The starting design is a 93-residue minibinder that lays its first helix along a mostly helical surface of its target, a Streptomyces transcriptional regulator SbtR-like C-terminal domain-containing protein.

Target sequence: MSDADPGEAFHRYVLELFDALARDRLLTERLADAASPAAASVLETLADAMESARAAGELREDATQQDLRVLLCGVALQLGRFGERDPATWRRYGEMVLAAFRR

Starting binder sequence: MKKKKKKSKREKKFIRIHYRLRLSLMYLQLEAIDESIERLERISSSDDEEEYWENMTDSEKRIYRQALREKEELRKLIKEAKKEQERRERRRR

Predicted complex (target, then binder):
Amino acid sequence: MSDADPGEAFHRYVLELFDALARDRLLTERLADAASPAAASVLETLADAMESARAAGELREDATQQDLRVLLCGVALQLGRFGERDPATWRRYGEMVLAAFRR
Amino acid sequence: MKKKKKKSKREKKFIRIHYRLRLSLMYLQLEAIDESIERLERISSSDDEEEYWENMTDSEKRIYRQALREKEELRKLIKEAKKEQERRERRRR
Repeated sequence: MSDADPGEAFHRYVLELFDALARDRLLTERLADAASPAAASVLETLADAMESARAAGELREDATQQDLRVLLCGVALQLGRFGERDPATWRRYGEMVLAAFRR
Repeated sequence: MKKKKKKSKREKKFIRIHYRLRLSLMYLQLEAIDESIERLERISSSDDEEEYWENMTDSEKRIYRQALREKEELRKLIKEAKKEQERRERRRR
């Protein structure tokens, strides 16, 4: 996977986020906190990666940063609320979020 | 013959995004640790400030001390990550 491939980079960064969330339940609560500056920075960074992948023609053209925020935070909150601890399950849901953005 | 290849504008952008993500996740981890510390302090708090430790169980005290150690280690890692980001941006100008 090359650093020059924006779609693969976006894919990797989303999965890295979900791997981190699987390891630390408190991280999920912080990511979903609209008042958290760190959460905003994570989401903005992923949104920048998404925009690069979309501009390269590797994502659906109608994807927005709000779509990304809603899907990431919504999935993370529900898995966290369920007490989900299986890293494979968190990764599977990360892949489902990514699939929603594919062309 | 030249073997070095100048990094593209796209590659430079993704290097910046990578370091931004790492640093942002470290700050998110720091917020989570701070919240854990604050929860333990709230649970053990009374109107008397000096009773925090007296109100914690031995298990809670271990968790609290571990959280303080993890916070200090993470602050060091954040400082190092910021220096590395600055060095890479300076070299790429």

At one end of the interface, binder Phe14, Ile17, His18 and Leu21 cover a patch around target Ala9, Tyr13 and Ala49. Midway, binder Arg20 forms a salt bridge with target Asp48. Further along, binder Leu28 nestles among target Leu27, Arg30, Leu31, Ala38 and Ala39, while binder Glu31 and Glu35 pair with target Arg30. All structures and outcomes here come from computation, not from experimental measurement.

Each variant introduces binder mutations into the incumbent, the best design so far, and is compared with it.

## Variant 1: Ile17Leu

Ile17Leu makes predicted binding stronger. Leucine keeps isoleucine's packing against target Tyr13 and Ala49 but leaves target Asp48. Nearby, binder His18 gains a backbone hydrogen bond with target Tyr13, and binder Leu21 reaches target Glu16. Moving the side chain's branch away from the backbone may let the helix settle more comfortably. This variant becomes the incumbent.

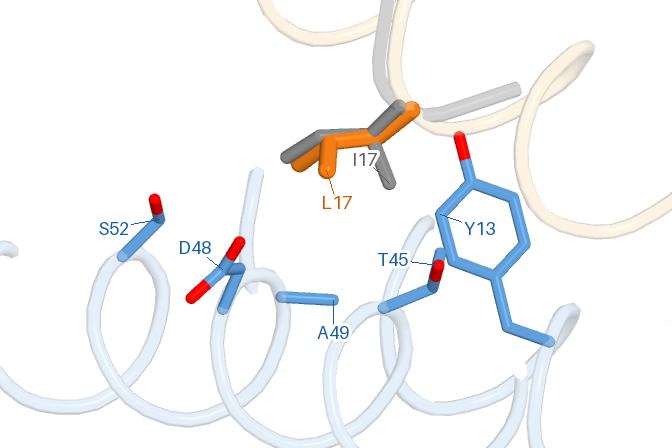
Ile17Leu with target Tyr13, Asp48 and Ala49, showing the old side chain in gray, the new in orange and target residues in blue. The close-ups each come from a single predicted structure, whose polar contacts are dashed; only those that persist from model to model count as bonds in the text.

## Variant 2: Arg20Lys and Leu28Asn

With Arg20Lys and Leu28Asn, predicted binding is much weaker, and the binder cannot be placed reliably. In the incumbent, Arg20 bonds to target Thr45 and Asp48, and Leu28 fills a largely nonpolar pocket. Lysine has less hydrogen-bonding capacity than arginine, and asparagine's polar amide is costly to bury, so either mutation could be responsible.

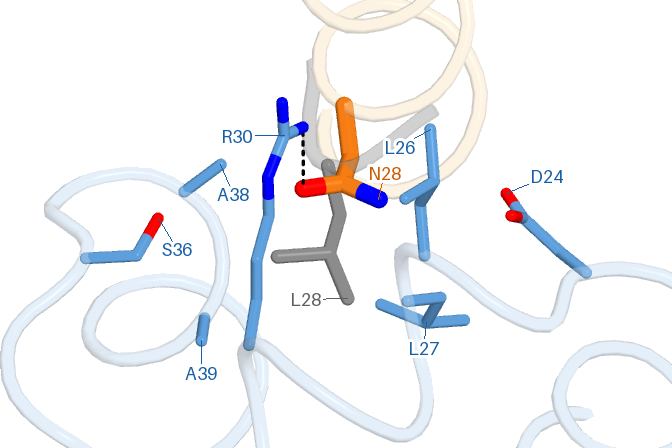
Leu28Asn among target Leu27, Arg30, Ala38 and Ala39.

## Variant 3: Lys13Leu, Phe14Met and Glu31Pro

Combining Lys13Leu, Phe14Met and Glu31Pro greatly weakens predicted binding. Leucine gives up lysine's hydrogen bond to target Ser52, and methionine loses the ring's packing against target Ala4, Pro6 and Ala9. Proline touches target Arg30 but forfeits the salt bridge to it, along with hydrogen bonds to target Ser36 and Ala38. It may also distort the helix, though the mutations' effects cannot be separated.

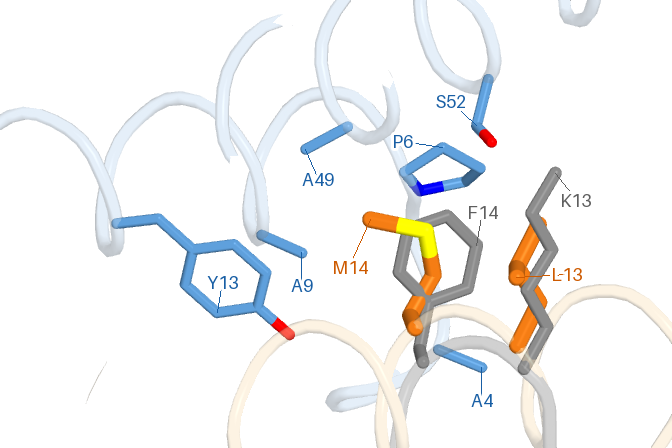
Phe14Met and Lys13Leu with target Ala4, Pro6, Ala9, Ala49 and Ser52.

## Variant 4: His18Gln

His18Gln leaves predicted binding essentially unchanged. Like histidine, glutamine rests against target Tyr13 and makes a backbone hydrogen bond with it, so these contacts apparently need no ring. The incumbent keeps His18.

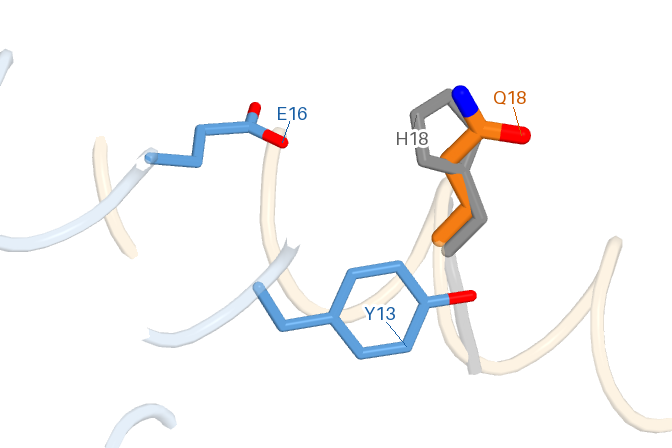
His18Gln beside target Tyr13 and Glu16.

## Variant 5: Leu17Ser and Glu31His

Leu17Ser and Glu31His together give far weaker predicted binding, with no dependable model of the complex. Serine offers little to replace leucine's packing against target Tyr13 and Ala49. Histidine lacks the negative charge that suits target Arg30 and the helix start near target Ala38. Either loss, or both, could explain the result.

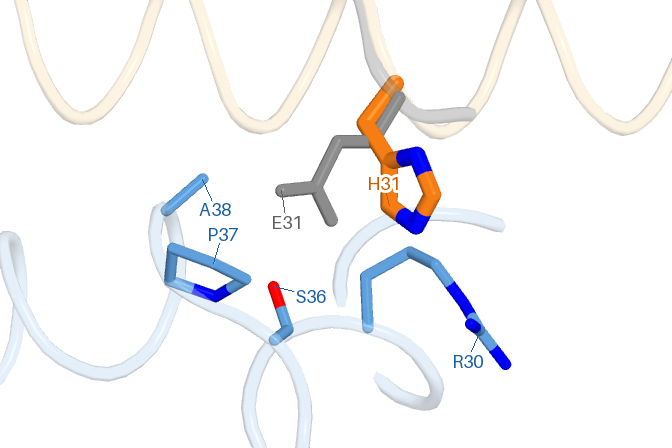
Glu31His near target Arg30, Ser36, Pro37 and Ala38.

## Variant 6: Leu25Val

Leu25Val weakens predicted binding. Leucine spans target Ala20 and Val42, whereas valine only grazes the latter. Both side chains are hydrophobic, which suggests that reach matters here as well. Leucine stays.

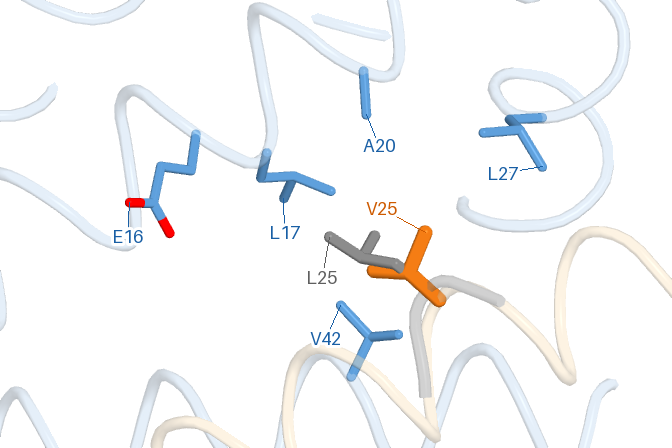
Leu25Val with target Ala20 and Val42.

## Variant 7: Phe14Tyr

After Phe14Tyr, predicted binding is about the same. Tyrosine keeps contact with target Ala4, Ala9 and Tyr13 but drops target Pro6 and Ser52, and binder Leu17 leaves target Ala49. Some of phenylalanine's packing therefore seems dispensable. The mutation is not adopted.

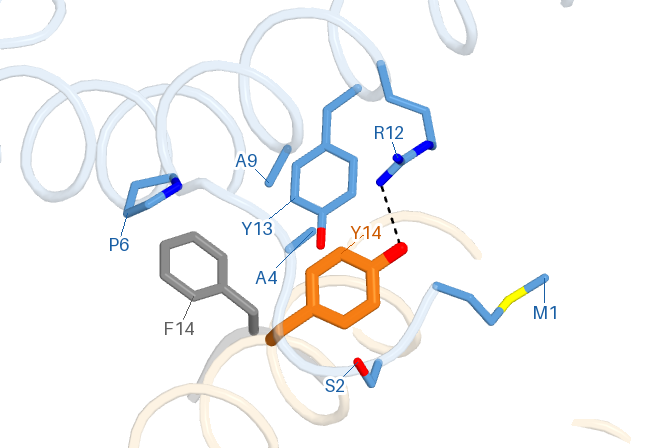
Phe14Tyr with target Ala4, Pro6, Ala9 and Tyr13.

## Variant 8: Lys5Glu, His18Ser and Leu28Val

The variant carrying Lys5Glu, His18Ser and Leu28Val has much weaker predicted binding, and its position on the target is uncertain. In the incumbent, Lys5 lies in a loop without lasting target contact, His18 leans on target Tyr13, and Leu28 occupies the pocket by target Leu27 and Leu31. Shortening those interface side chains is the likelier cause, but no mutation is isolated.

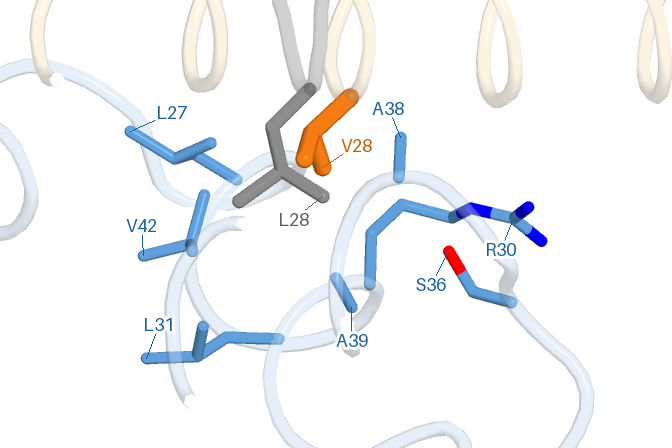
Leu28Val among target Leu27, Arg30, Leu31, Ala38 and Ala39.

## Variant 9: Leu17Phe and Gln29Arg

Introducing Leu17Phe and Gln29Arg makes predicted binding weaker. Arginine preserves glutamine's packing against target Leu27 and adds a salt bridge to target Asp24. Phenylalanine still meets target Tyr13 but trades target Ala49 for Asp48, perhaps because the ring fits less well. Whichever mutation is responsible, an added salt bridge does not guarantee a gain.

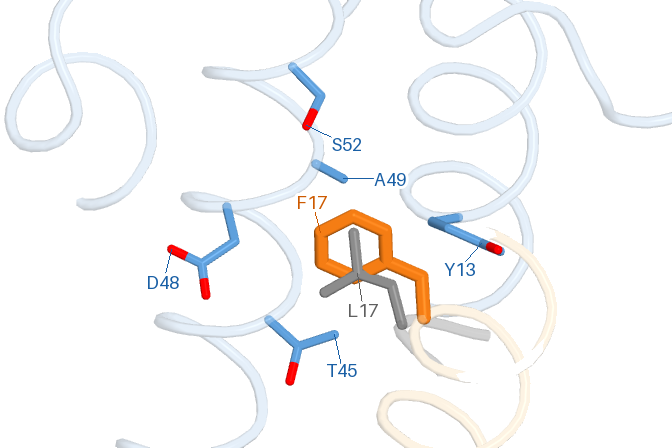
Leu17Phe with target Tyr13, Asp48 and Ala49.

## Variant 10: Ser8Arg

Ser8Arg has no appreciable effect on predicted binding. Neither side chain at this loop position engages the target consistently. Binder Leu17 loses contact with target Ala49 at no evident cost, and the incumbent stands.

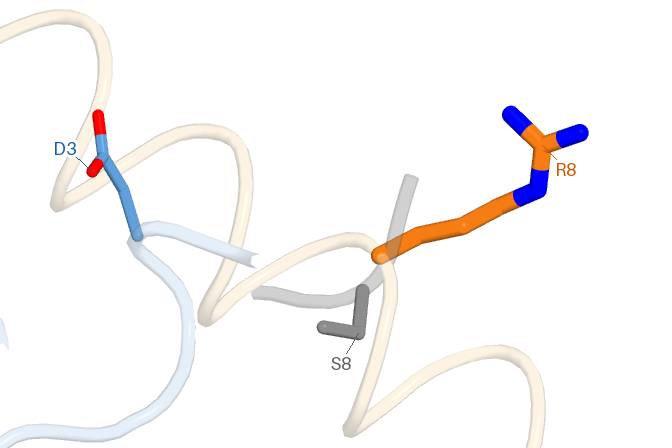
Ser8Arg and target Asp3.

## Variant 11: Leu21Lys

With Leu21Lys, predicted binding weakens. Leucine touches target Tyr13, Glu16 and Leu46. Lysine retains only the tyrosine contact and brings its positive charge close to target Arg12, while binder Lys13 and Phe14 lose hydrogen bonds. Repulsion and poorer nonpolar packing plausibly both contribute.

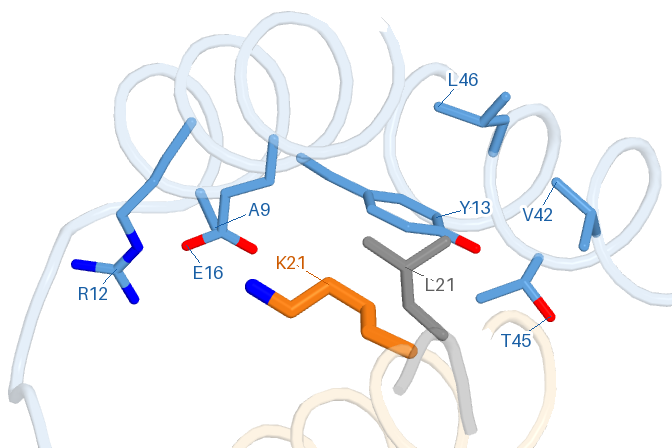
Leu21Lys with target Arg12, Tyr13, Glu16 and Leu46.

## Variant 12: Ala32Trp

Ala32Trp leaves predicted binding roughly level. Alanine only brushes target Leu26, Leu27 and Arg30, while tryptophan sits against target Leu26. Binder His18 gains a hydrogen bond to target Glu16, but binder Leu21 and Gln29 lose packing. These shifts may cancel out, and alanine is retained.

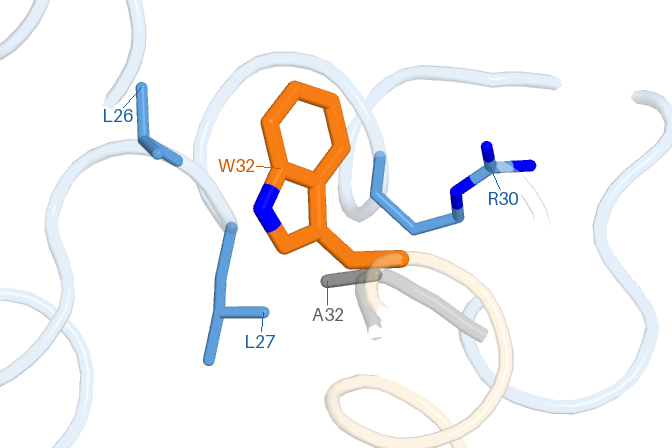
Ala32Trp beside target Leu26, Leu27 and Arg30.

## Variant 13: Phe14Val and Asp48Gly

Pairing Phe14Val with Asp48Gly strengthens predicted binding. Valine keeps contact with target Ala4, Ala9 and Tyr13 while releasing target Pro6 and Ser52. Binder His18 exchanges its backbone hydrogen bond with target Tyr13 for a hydrogen bond to target Glu16. Binder position 48 lies in a loop with no persistent target contact before or after. The contacts do not clearly explain the gain, and neither mutation can be credited alone. Both join Leu17 in the new incumbent.

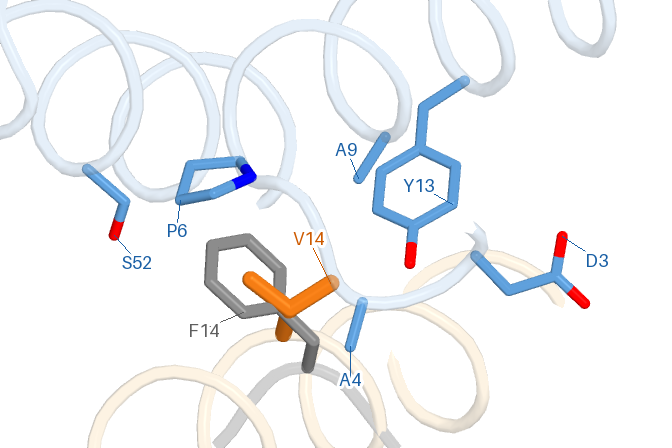
Phe14Val with target Ala4, Pro6, Ala9, Tyr13 and Ser52.

## Variant 14: Leu21Ile and Ser24Thr

Leu21Ile plus Ser24Thr makes predicted binding far weaker. Isoleucine keeps target Tyr13 but loses target Leu46. Threonine stays against target Ser41 and Val42 without serine's hydrogen bond to the former. Binder Val14 and His18 also lose contacts with target Tyr13. Both new residues branch next to the backbone, which may disturb how the helix sits even though the substitutions look conservative.

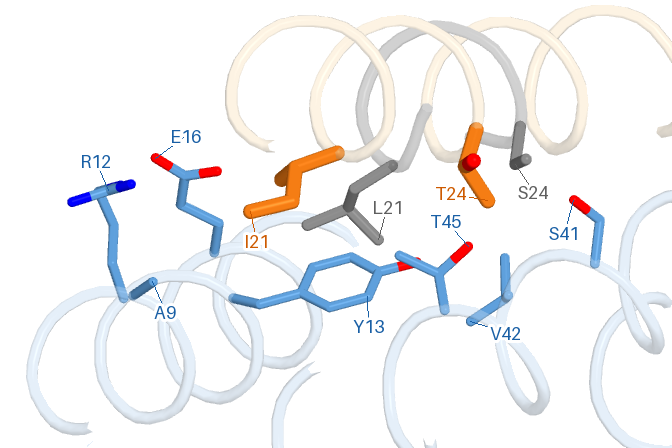
Ser24Thr and Leu21Ile with target Tyr13, Ser41 and Val42.

## Variant 15: His18Arg, Leu21Phe and Arg92Leu

Together, His18Arg, Leu21Phe and Arg92Leu yield stronger predicted binding. Binder Arg18 leaves target Glu16, forms a salt bridge with target Asp3, and adds a backbone hydrogen bond to its packing against target Tyr13. Phenylalanine keeps leucine's contacts with target Tyr13 and Leu46 and extends to target Glu16, Leu17 and Thr45. Position 92, on the binder's second helix, has no regular target contact in either form.

Fuller packing and the new charge pair probably outweigh the lost hydrogen bonds of binder Val14 and Ser24, although individual contributions are unknown. All three mutations pass into the incumbent.

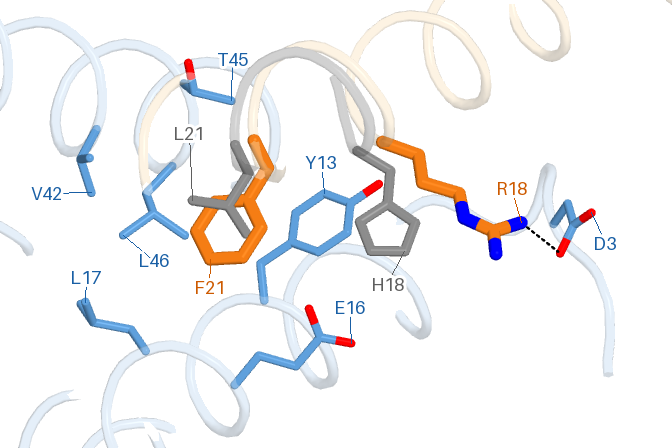
Leu21Phe and His18Arg with target Asp3, Tyr13, Glu16, Leu17, Thr45 and Leu46.

## Variant 16: Val14Asn and Ser24Ala

With Val14Asn and Ser24Ala, predicted binding holds about steady. Asparagine replaces valine's packing against target Ala4 and Pro6 with hydrogen bonds to the backbone of target Asp3 and Ala4. Alanine meets target Ser41 and Val42 as serine does, while binder Glu31 loses its salt bridge to target Arg30. The exchanges appear to balance, and neither mutation is kept.

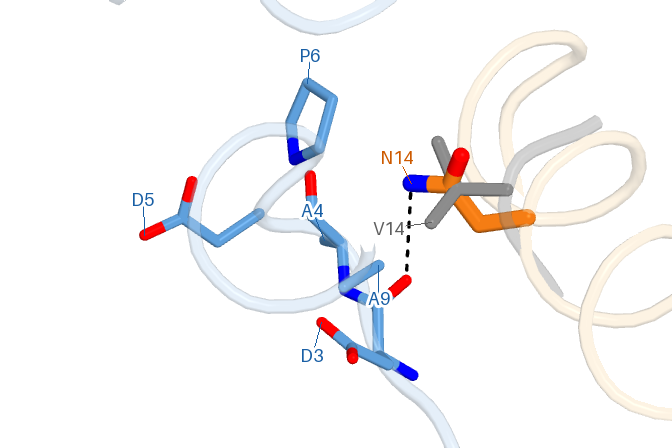
Val14Asn with target Asp3, Ala4 and Pro6.

## Variant 17: Ile37Met

Ile37Met gives predicted binding comparable to the incumbent's. Neither side chain maintains contact with the target, and new packing between binder Glu35 and target Leu26 brings no evident benefit. Isoleucine remains.

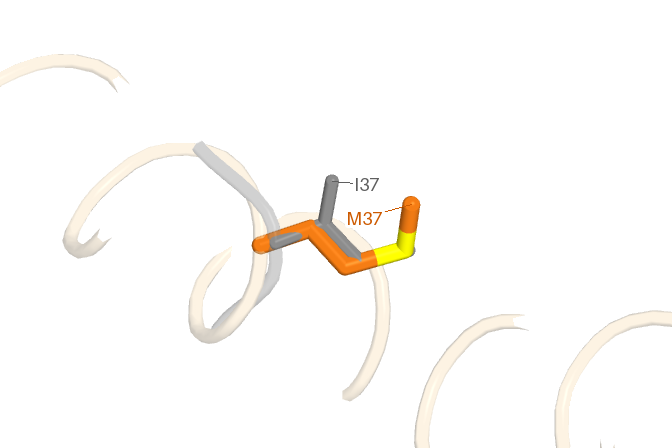
Ile37Met, with no target residue near enough to be drawn.

## The resulting design

Variant 15 is the best overall, carrying Phe14Val, Ile17Leu, His18Arg, Leu21Phe, Asp48Gly and Arg92Leu. Its predicted binding is much stronger than the starting design's, and its interface is modelled with confidence.

Final binder sequence: MKKKKKKSKREKKVIRLRYRFRLSLMYLQLEAIDESIERLERISSSDGEEEYWENMTDSEKRIYRQALREKEELRKLIKEAKKEQERRERRLR

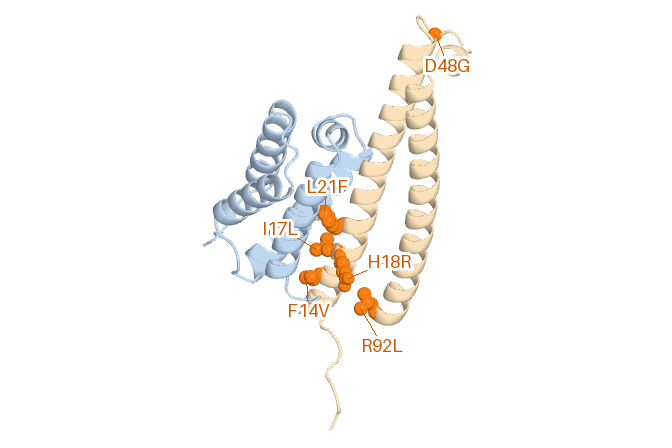
The whole final complex, with the target in pale blue, the binder in pale orange and side chains that differ from the start as orange spheres.

## What this target wants from a binder

The predictions favor a helix with a hydrophobic stripe at binder positions 17, 21, 25 and 28. That means leucine at 17 by target Ala49, a large nonpolar residue such as phenylalanine at 21 between target Tyr13 and Leu46, leucine at 25 reaching target Ala20, and leucine at 28 in the pocket by target Leu27 and Leu31.

Complementary charges flank this stripe in the favored design. Binder Arg18, Arg20 and Arg39 pair with target Asp3, Asp48 and Glu29 respectively, and binder Glu31 and Glu35 pair with target Arg30. A small serine or alanine fits binder position 24, position 14 accepts varied side chains, and the mutations tried at 8, 32 and 37 matter little.

The predictions argue most directly against lysine at binder position 21 and the shorter valine at 25. With less certainty, because these mutations come in combinations, they also discourage serine or phenylalanine at 17, serine at 18, smaller or polar residues at 28, branching next to the backbone at 21 and 24, and replacing binder Arg20 or Glu31.